# Mutating a nanobody against a MoaD/ThiS family protein

The surface this nanobody covers on its target, a MoaD/ThiS family protein from Thermanaeromonas, is a leucine-rich stretch of sheet with an exposed tyrosine, neighbouring loops and the C-terminal tail. All structures and binding effects here are computed, and none has been measured.

Target sequence: MEITLKYYNLVSEVTGKTTERFPLPEGKEGLTLAELLELLIQRYGKEMGKLLFREPRKVNPSLLILANGQLLTRGEGNIEEMGQQFIGPGAEIALLSAIAGG

Starting nanobody: EVQLVESGGGLVQTGGSLRLSCTASGSISGFRLFGWYRQVPGTQYELVAGILSGGNLVYEDSVKGRFTISRDNAKNTLYLQMNSLKPEDTGMYYCAGVPRGSNRQSWGQGTQVTVSS

Here is the predicted structure of the unmutated complex.
């Protein structure tokens, strides 16, 4: 079972990819947004962490995350609230860091 | 590359209104993550209002009910109607979107909005 990640702007530079089929953790039929973000940091390291989080437990306010076209990022970026949102198999997740290119 | 040019910013008093326009050099049909962004302290940009895939509209909580995003595909133009403006709405506003077939957001040069007391 897998989800599809699409990387935009600076996120694609950190991953080196524009699209990635991301297998779900063994035995799971989905994951929370918080779990996805932790897995991305594990795979891509500190540079990904800096893109995703401004402070511990606060998602970067310039980060947009969408699931199947629905915006998941909101408010002040409190991961305890937004991070509980569920992502099921076959979901398309877009990650974009809204940093002006020039 | 598609170029985006913003206009309509300016100085306005609290309670006033402005209408921002963003004109593209090519078709905006198929644009994704299309919207208006503003700079915030400590970060580069925050989404103010957007038109997402499927046509869903999204607004930052602080502007809901006051700002309206829309577009006119025939004119290749994105709009932001800003009503009941407050001093905290002051900032540089940018139009940005991902053209069809791209994974890179095209950005305009920005237009300044200044809301005085």
């Amino acid at each position: 079972m897998e989800i599809t990640l699409k990387y935009y702007n600076l996120v694609s530079e950190v991953t080196g990819k524009t699209t990635e089929r991301f297998p779900l953790p063994e035995g799971k039929e989905g994951l929370t947004l918080a779990e996805l973000l932790e897995l991305l940091i594990q795979r891509y390291g500190k540079e990904m962490g800096k893109l995703l989080f401004r402070e511990p437990r606060k998602v970067n306010p310039s980060l947009l995350i969408l699931a199947n076209g629905q915006l998941l990022t909101r408010g002040e970026g409190n991961i305890e609230e937004m991070g509980q949102q569920f992502i099921g198999p076959g979901a398309e997740i877009a990650l974009l860091s809204a940093i002006a290119g020039g | 590359e598609v170029q985006l040019v913003e206009s309509g910013g300016g100085l306005v008093q609290t309670g006033g209104s402005l209408r921002l326009s963003c004109t593209a050099s090519g078709s905006i049909s198929g644009f994704r993550l299309f919207g208006w962004y503003r700079q915030v302290p400590g970060t580069q940009y925050e989404l103010v209002a957007g038109i997402l895939s499927g046509g869903n509209l999204v607004y930052e909580d602080s502007v809901k009910g006051r700002f309206t995003i829309s577009r006119d595909n025939a004119k290749n133009t994105l709009y932001l109607q800003m009503n009941s403006l407050k001093p905290e709405d002051t900032g540089m506003y940018y139009c940005a979107g991902v053209p069809r077939g791209s994974n890179r957001q095209s950005w305009g040069q920005g237009t300044q909005v200044t809301v005085s007391s």

Numbering is sequential along each chain, rather than by an antibody scheme. Initially, the binder's Leu33 and Leu52 cover the target's Leu66, its CDR3 meets Tyr8 and Asn9, and its framework holds the tail from Ala98 to Ala100. Mutations are always in the binder, and each variant is built on and compared with the incumbent, the best design so far.

## Arg32 to Pro and Arg104 to Pro

Grafting these prolines onto the starting design loosens its predicted grip. Arg32 in CDR1 only brushes the target's Tyr8, and Arg104 in CDR3 only brushes Asn9. The variant cannot be placed reliably, perhaps because proline restricts the loop backbones.

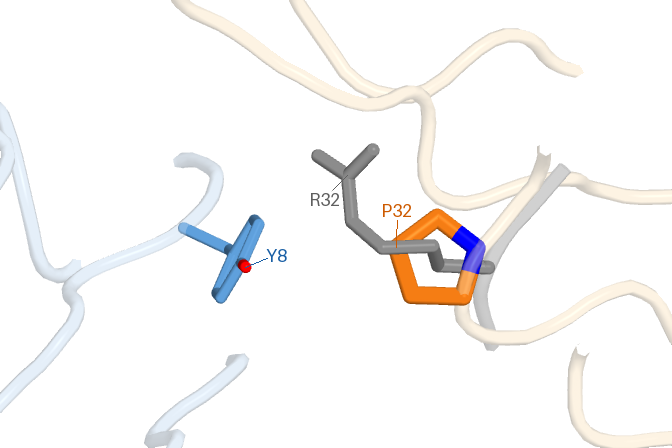
Arg32 to Pro beside the target's Tyr8, with the old side chain gray, the new one orange and target residues blue. Here and below, any dashes link polar atoms that lie close in one sampled model; a bond that most other predictions lack is treated as absent in the text.

## Leu33 to Trp and Leu52 to Ile

This pair appears to compromise binding in the model. Leu33 in CDR1 rests against the target's Tyr8, Leu66 and Leu96, and Leu52 in CDR2 against Leu66. No dependable binding mode emerges. A bulky indole or an altered branch point could spoil that greasy fit.

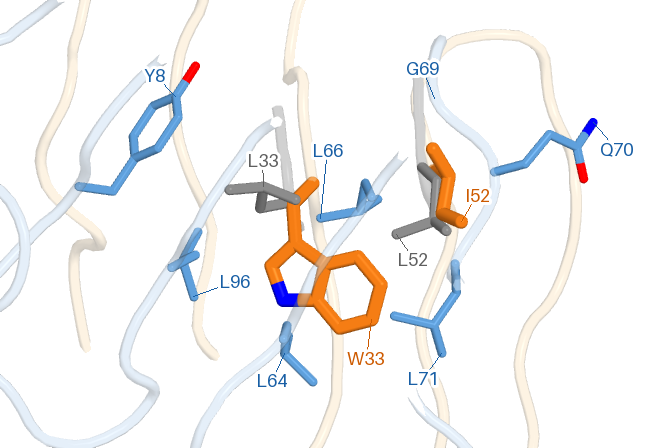
Leu33 to Trp and Leu52 to Ile near the target's Tyr8, Leu66 and Leu96.

## Asn103 to Thr

The predicted grip of the Thr103 variant loosens. Asn103 in CDR3 lies against the target's Thr18 and hydrogen-bonds to Asn9, backbone to backbone. Threonine leaves the placement uncertain, possibly because the loop prefers asparagine's backbone geometry.

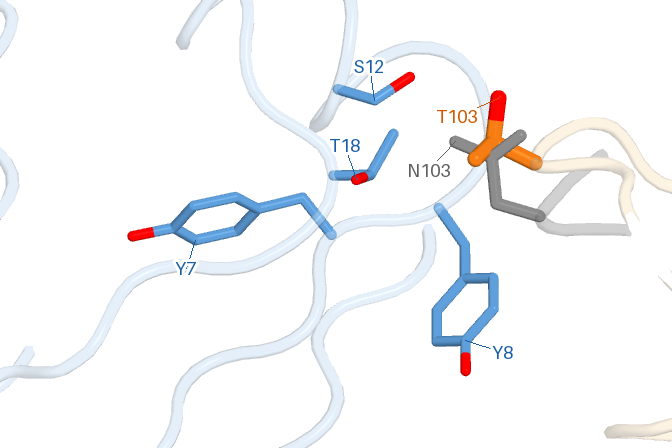
Asn103 to Thr near the target's Tyr8 and Thr18.

## Arg32 to Leu and Ser53 to Ile

These mutations make the modelled binder stickier, and the variant becomes the incumbent. Leu32 settles against the target's Tyr8 and Ile53 in CDR2 against Gly69, where the old residues made only glancing contact. Nonpolar side chains plausibly cover a ring and an exposed glycine better, though neither mutation can be credited separately.

The binder also shifts. Leu33 leaves Tyr8, and Tyr45 leaves Ala98 and Ile99. In exchange, framework Tyr37 hydrogen-bonds to the target's Asn9, while Tyr45 and Leu47 form backbone hydrogen bonds with the tail's Ala100 and Ala98, respectively.

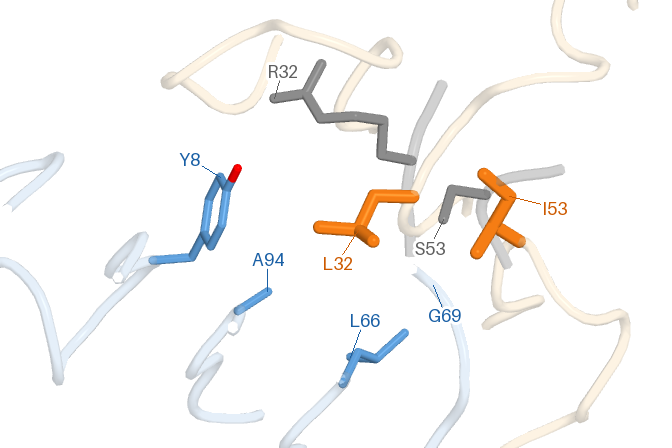
Arg32 to Leu and Ser53 to Ile near the target's Tyr8 and Gly69.

## Asn103 to Tyr

With Tyr103 introduced, predicted affinity falls. Asparagine now touches just the target's Thr18, while tyrosine adds Tyr8 and a backbone bond to Asn9. However, the binder moves, losing the Tyr37 bond to Asn9 and the backbone bonds to the tail, which probably outweighs the local gain.

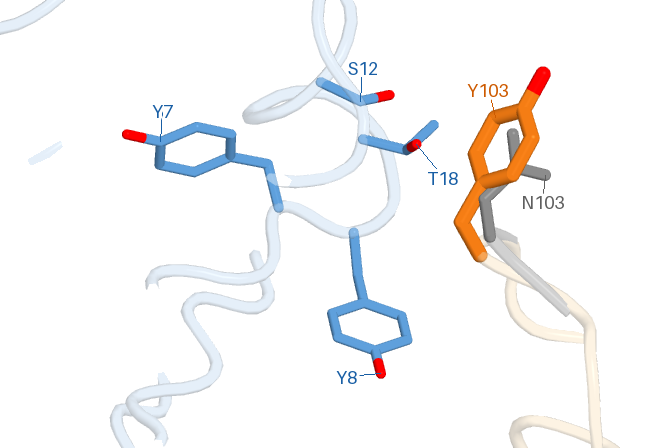
Asn103 to Tyr near the target's Tyr8 and Thr18.

## Gly54 to Tyr and Ser102 to Lys

Adding this pair to the incumbent weakens its computed hold. Gly54 in CDR2 skims the target's Gly69, and tyrosine merely skims Asn68 as well. In CDR3, Lys102 loses serine's backbone hydrogen bond to Tyr8. The binder shifts, breaking the bonds from Tyr37 to Asn9 and Tyr45 to Ala100, so the extra bulk seems to buy little.

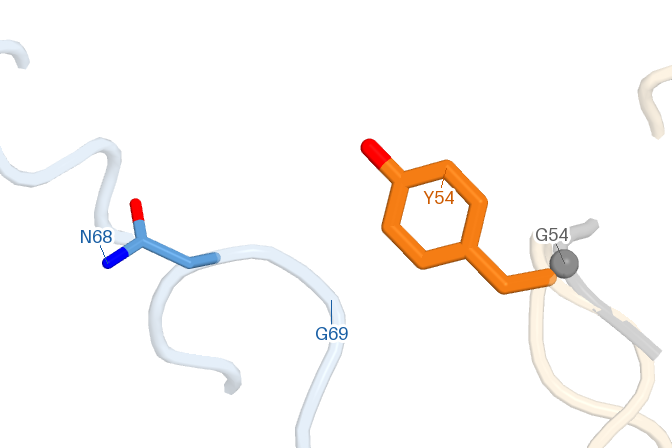
Gly54 to Tyr beside the target's Asn68 and Gly69.

## Leu32 to Gly and Gly54 to Ser

These changes appear to compromise predicted binding severely, leaving no trustworthy placement. Gly32 has no side chain to cover the target's Tyr8, while Ser54 adds one near Gly69. Either could be responsible.

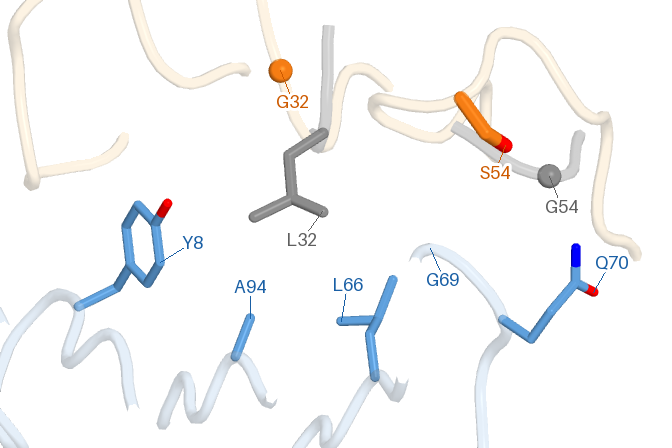
Leu32 to Gly and Gly54 to Ser near the target's Tyr8 and Gly69.

## Asn103 to His

The modelled grip of the His103 variant slackens. Histidine keeps the contact with the target's Thr18, reaches Tyr8, and hydrogen-bonds to the backbones of Tyr7, Asn9 and Thr18. As with tyrosine, though, the binder shifts and gives up the Tyr37 bond and the backbone bonds to the tail. A well-connected residue can evidently belong to a poorer interface.

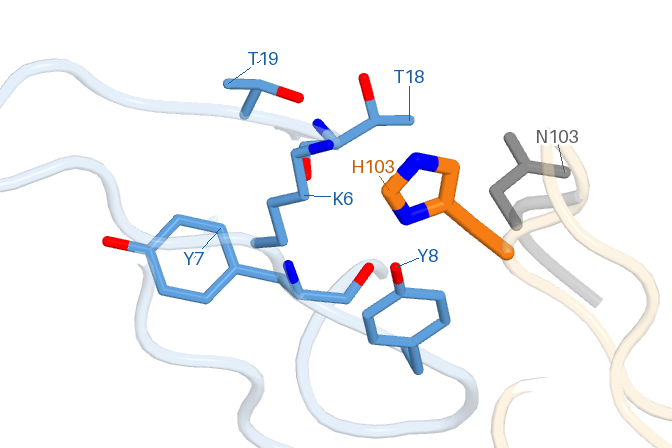
Asn103 to His among the target's Tyr7, Tyr8 and Thr18.

## Leu32 to Arg and Leu52 to Tyr

This combination leaves the binder far less sticky in the prediction, with no reliable placement. Restoring arginine puts a charge where leucine covers the target's Tyr8. Tyrosine may also be too large for Leu52's seat against Leu66 and Leu71.

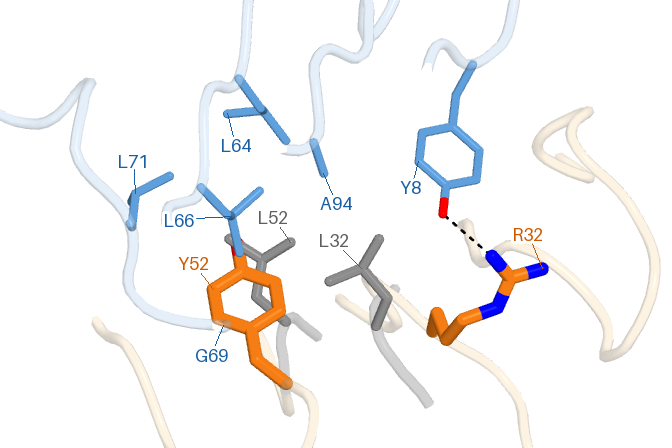
Leu32 to Arg and Leu52 to Tyr near the target's Tyr8, Leu66 and Leu71.

## Asn56 to Met and Asn103 to Ser

With both introduced, computed affinity falls sharply. Asn56 in CDR2 grazes the target's Leu71 and Arg74, and Asn103 touches Thr18. The variant's position is too uncertain to show what either replacement does.

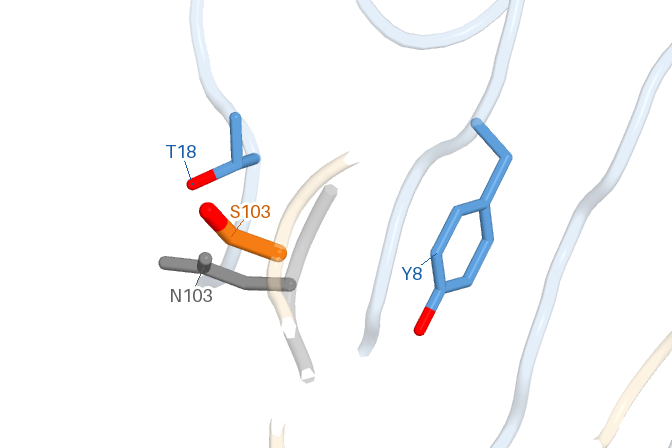
Asn103 to Ser near the target's Tyr8 and Thr18.

## Leu32 to Ile

Grafting Ile32 onto the incumbent loosens its predicted grip. Isoleucine still meets the target's Tyr8, but the hydrogen bonds from Tyr37 to Asn9 and Ser102 to Tyr8 disappear. Since the side chains are isomers, shape seems to matter here as well as hydrophobicity.

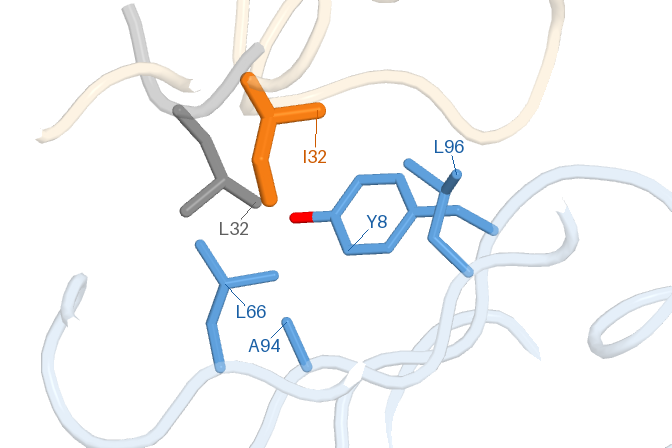
Leu32 to Ile near the target's Tyr8 and Leu96.

## Leu32 to Ile and Leu52 to Ile

Together these appear to damage modelled binding badly, and no credible complex emerges. Ile32 alone is less harmful, so Ile52 probably adds to the cost. Branching next to the backbone may prevent it from lying against the target's Leu66 and Leu71 as leucine does.

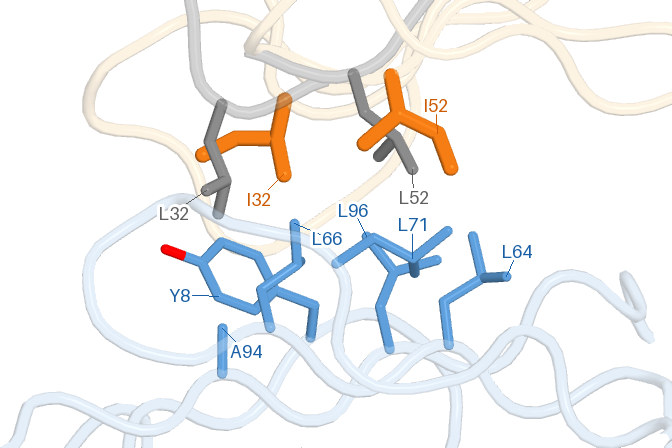
Leu32 to Ile and Leu52 to Ile near the target's Tyr8, Leu66 and Leu71.

## Val98 to Ile

The predicted grip of the Ile98 variant tightens greatly, making it the incumbent. This CDR3 position touches the target's Tyr8 both before and after, so the contacts alone do not explain the gain. Isoleucine keeps valine's branching and adds a carbon, which may fill space beside the ring.

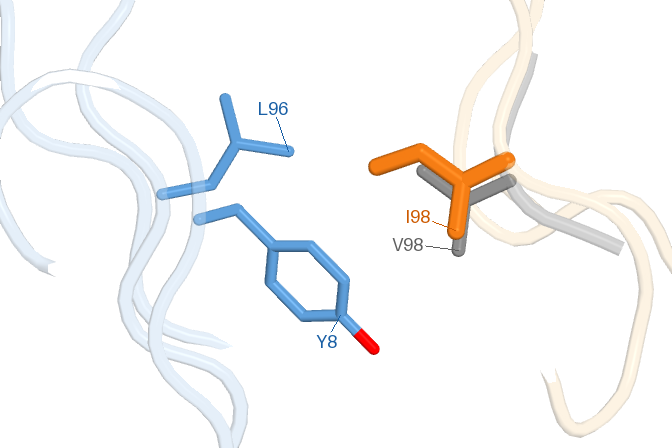
Val98 to Ile beside the target's Tyr8 and Leu96.

## Gly101 to Ala and Asn103 to Tyr

These CDR3 mutations render the modelled binder much less sticky. Gly101 brushes the target's Lys6, whereas alanine finds no lasting partner. Tyr103 trades Thr18 for Tyr8 and Leu96, and the binder docks differently. Tyrosine was already unfavorable alone, and losing glycine's flexibility may compound that.

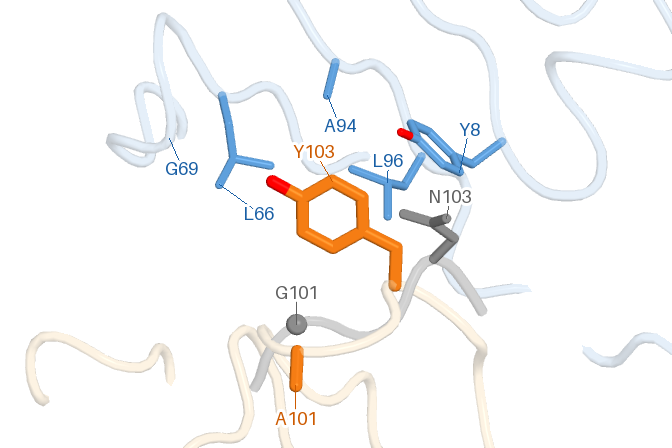
Gly101 to Ala and Asn103 to Tyr, with the target's Tyr8, Leu66 and Leu96.

## Asn56 to Thr

With Thr56 introduced, expected affinity drops steeply. Both residues lie against the target's Leu71. Farther off, the binder's Tyr45 loses the tail's Ala100 and Gly101, while its Thr43 gains a backbone bond to Gly102. The local contacts do not account for so large a drop.

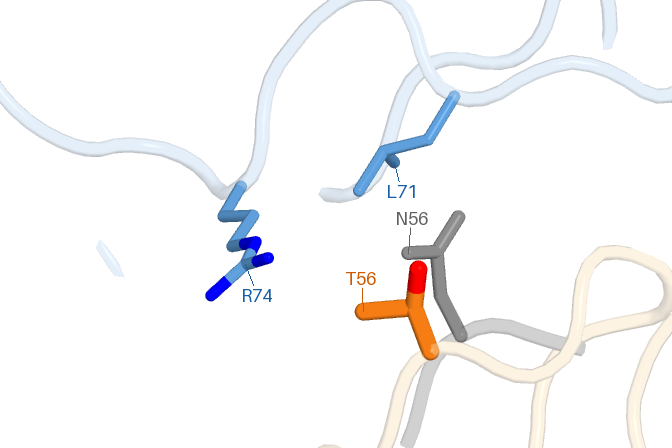
Asn56 to Thr near the target's Leu71 and Arg74.

## Asn103 to Phe

Placing Phe103 in the incumbent weakens its predicted hold. The ring reaches the target's Lys6 and Tyr8 as well as Thr18. Yet Tyr37 and Ser102 lose their bonds to Asn9 and Tyr8, and Tyr45 leaves the tail's Gly101. Again, a local gain seems to be paid for elsewhere.

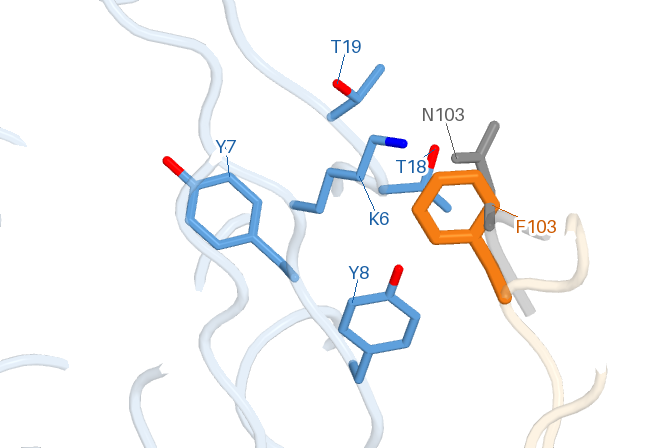
Asn103 to Phe among the target's Lys6, Tyr8 and Thr18.

## What this target wants

The best design carries Arg32 to Leu, Ser53 to Ile and Val98 to Ile. It is predicted to bind far better than the start, with a confidently modelled interface.

Final nanobody: EVQLVESGGGLVQTGGSLRLSCTASGSISGFLLFGWYRQVPGTQYELVAGILIGGNLVYEDSVKGRFTISRDNAKNTLYLQMNSLKPEDTGMYYCAGIPRGSNRQSWGQGTQVTVSS

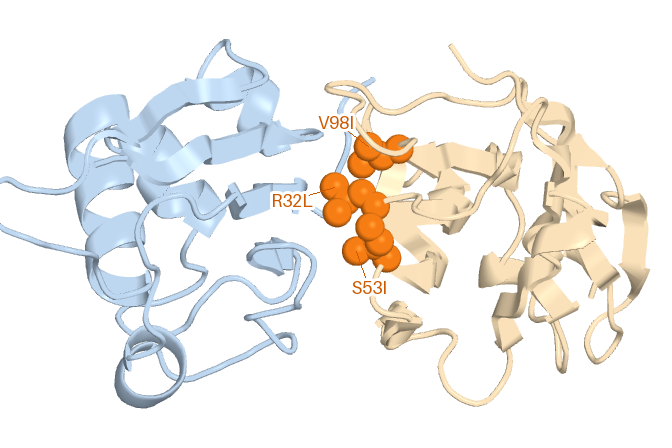
The final complex, target pale blue and binder pale orange, with the mutated side chains as orange spheres.

The predictions favor well-fitted aliphatic side chains, with the binder's Leu32 and Ile98 against the target's Tyr8, Leu33 against Leu96, Leu52 across Leu66 and Leu71, and Ile53 over Gly69. Shape counts, since isoleucine helps at 98 but does worse than leucine at 32.

They also favor keeping the polar anchors. The binder's Tyr37 and Gln105 hydrogen-bond to the target's Asn9, Ser102 bonds to Tyr8, and the backbones of Tyr45 and Leu47 hold the tail. Asparagine remains the preferred residue at both 56 and 103.

The changes to avoid are rings at 103, threonine at 56 or 103, and anything that trades those anchors for local contact. Loop prolines, replacements for Leu33 or Leu52, and substitutions of the binder's Gly54 or Gly101 also fare poorly, although they appear only in paired mutations.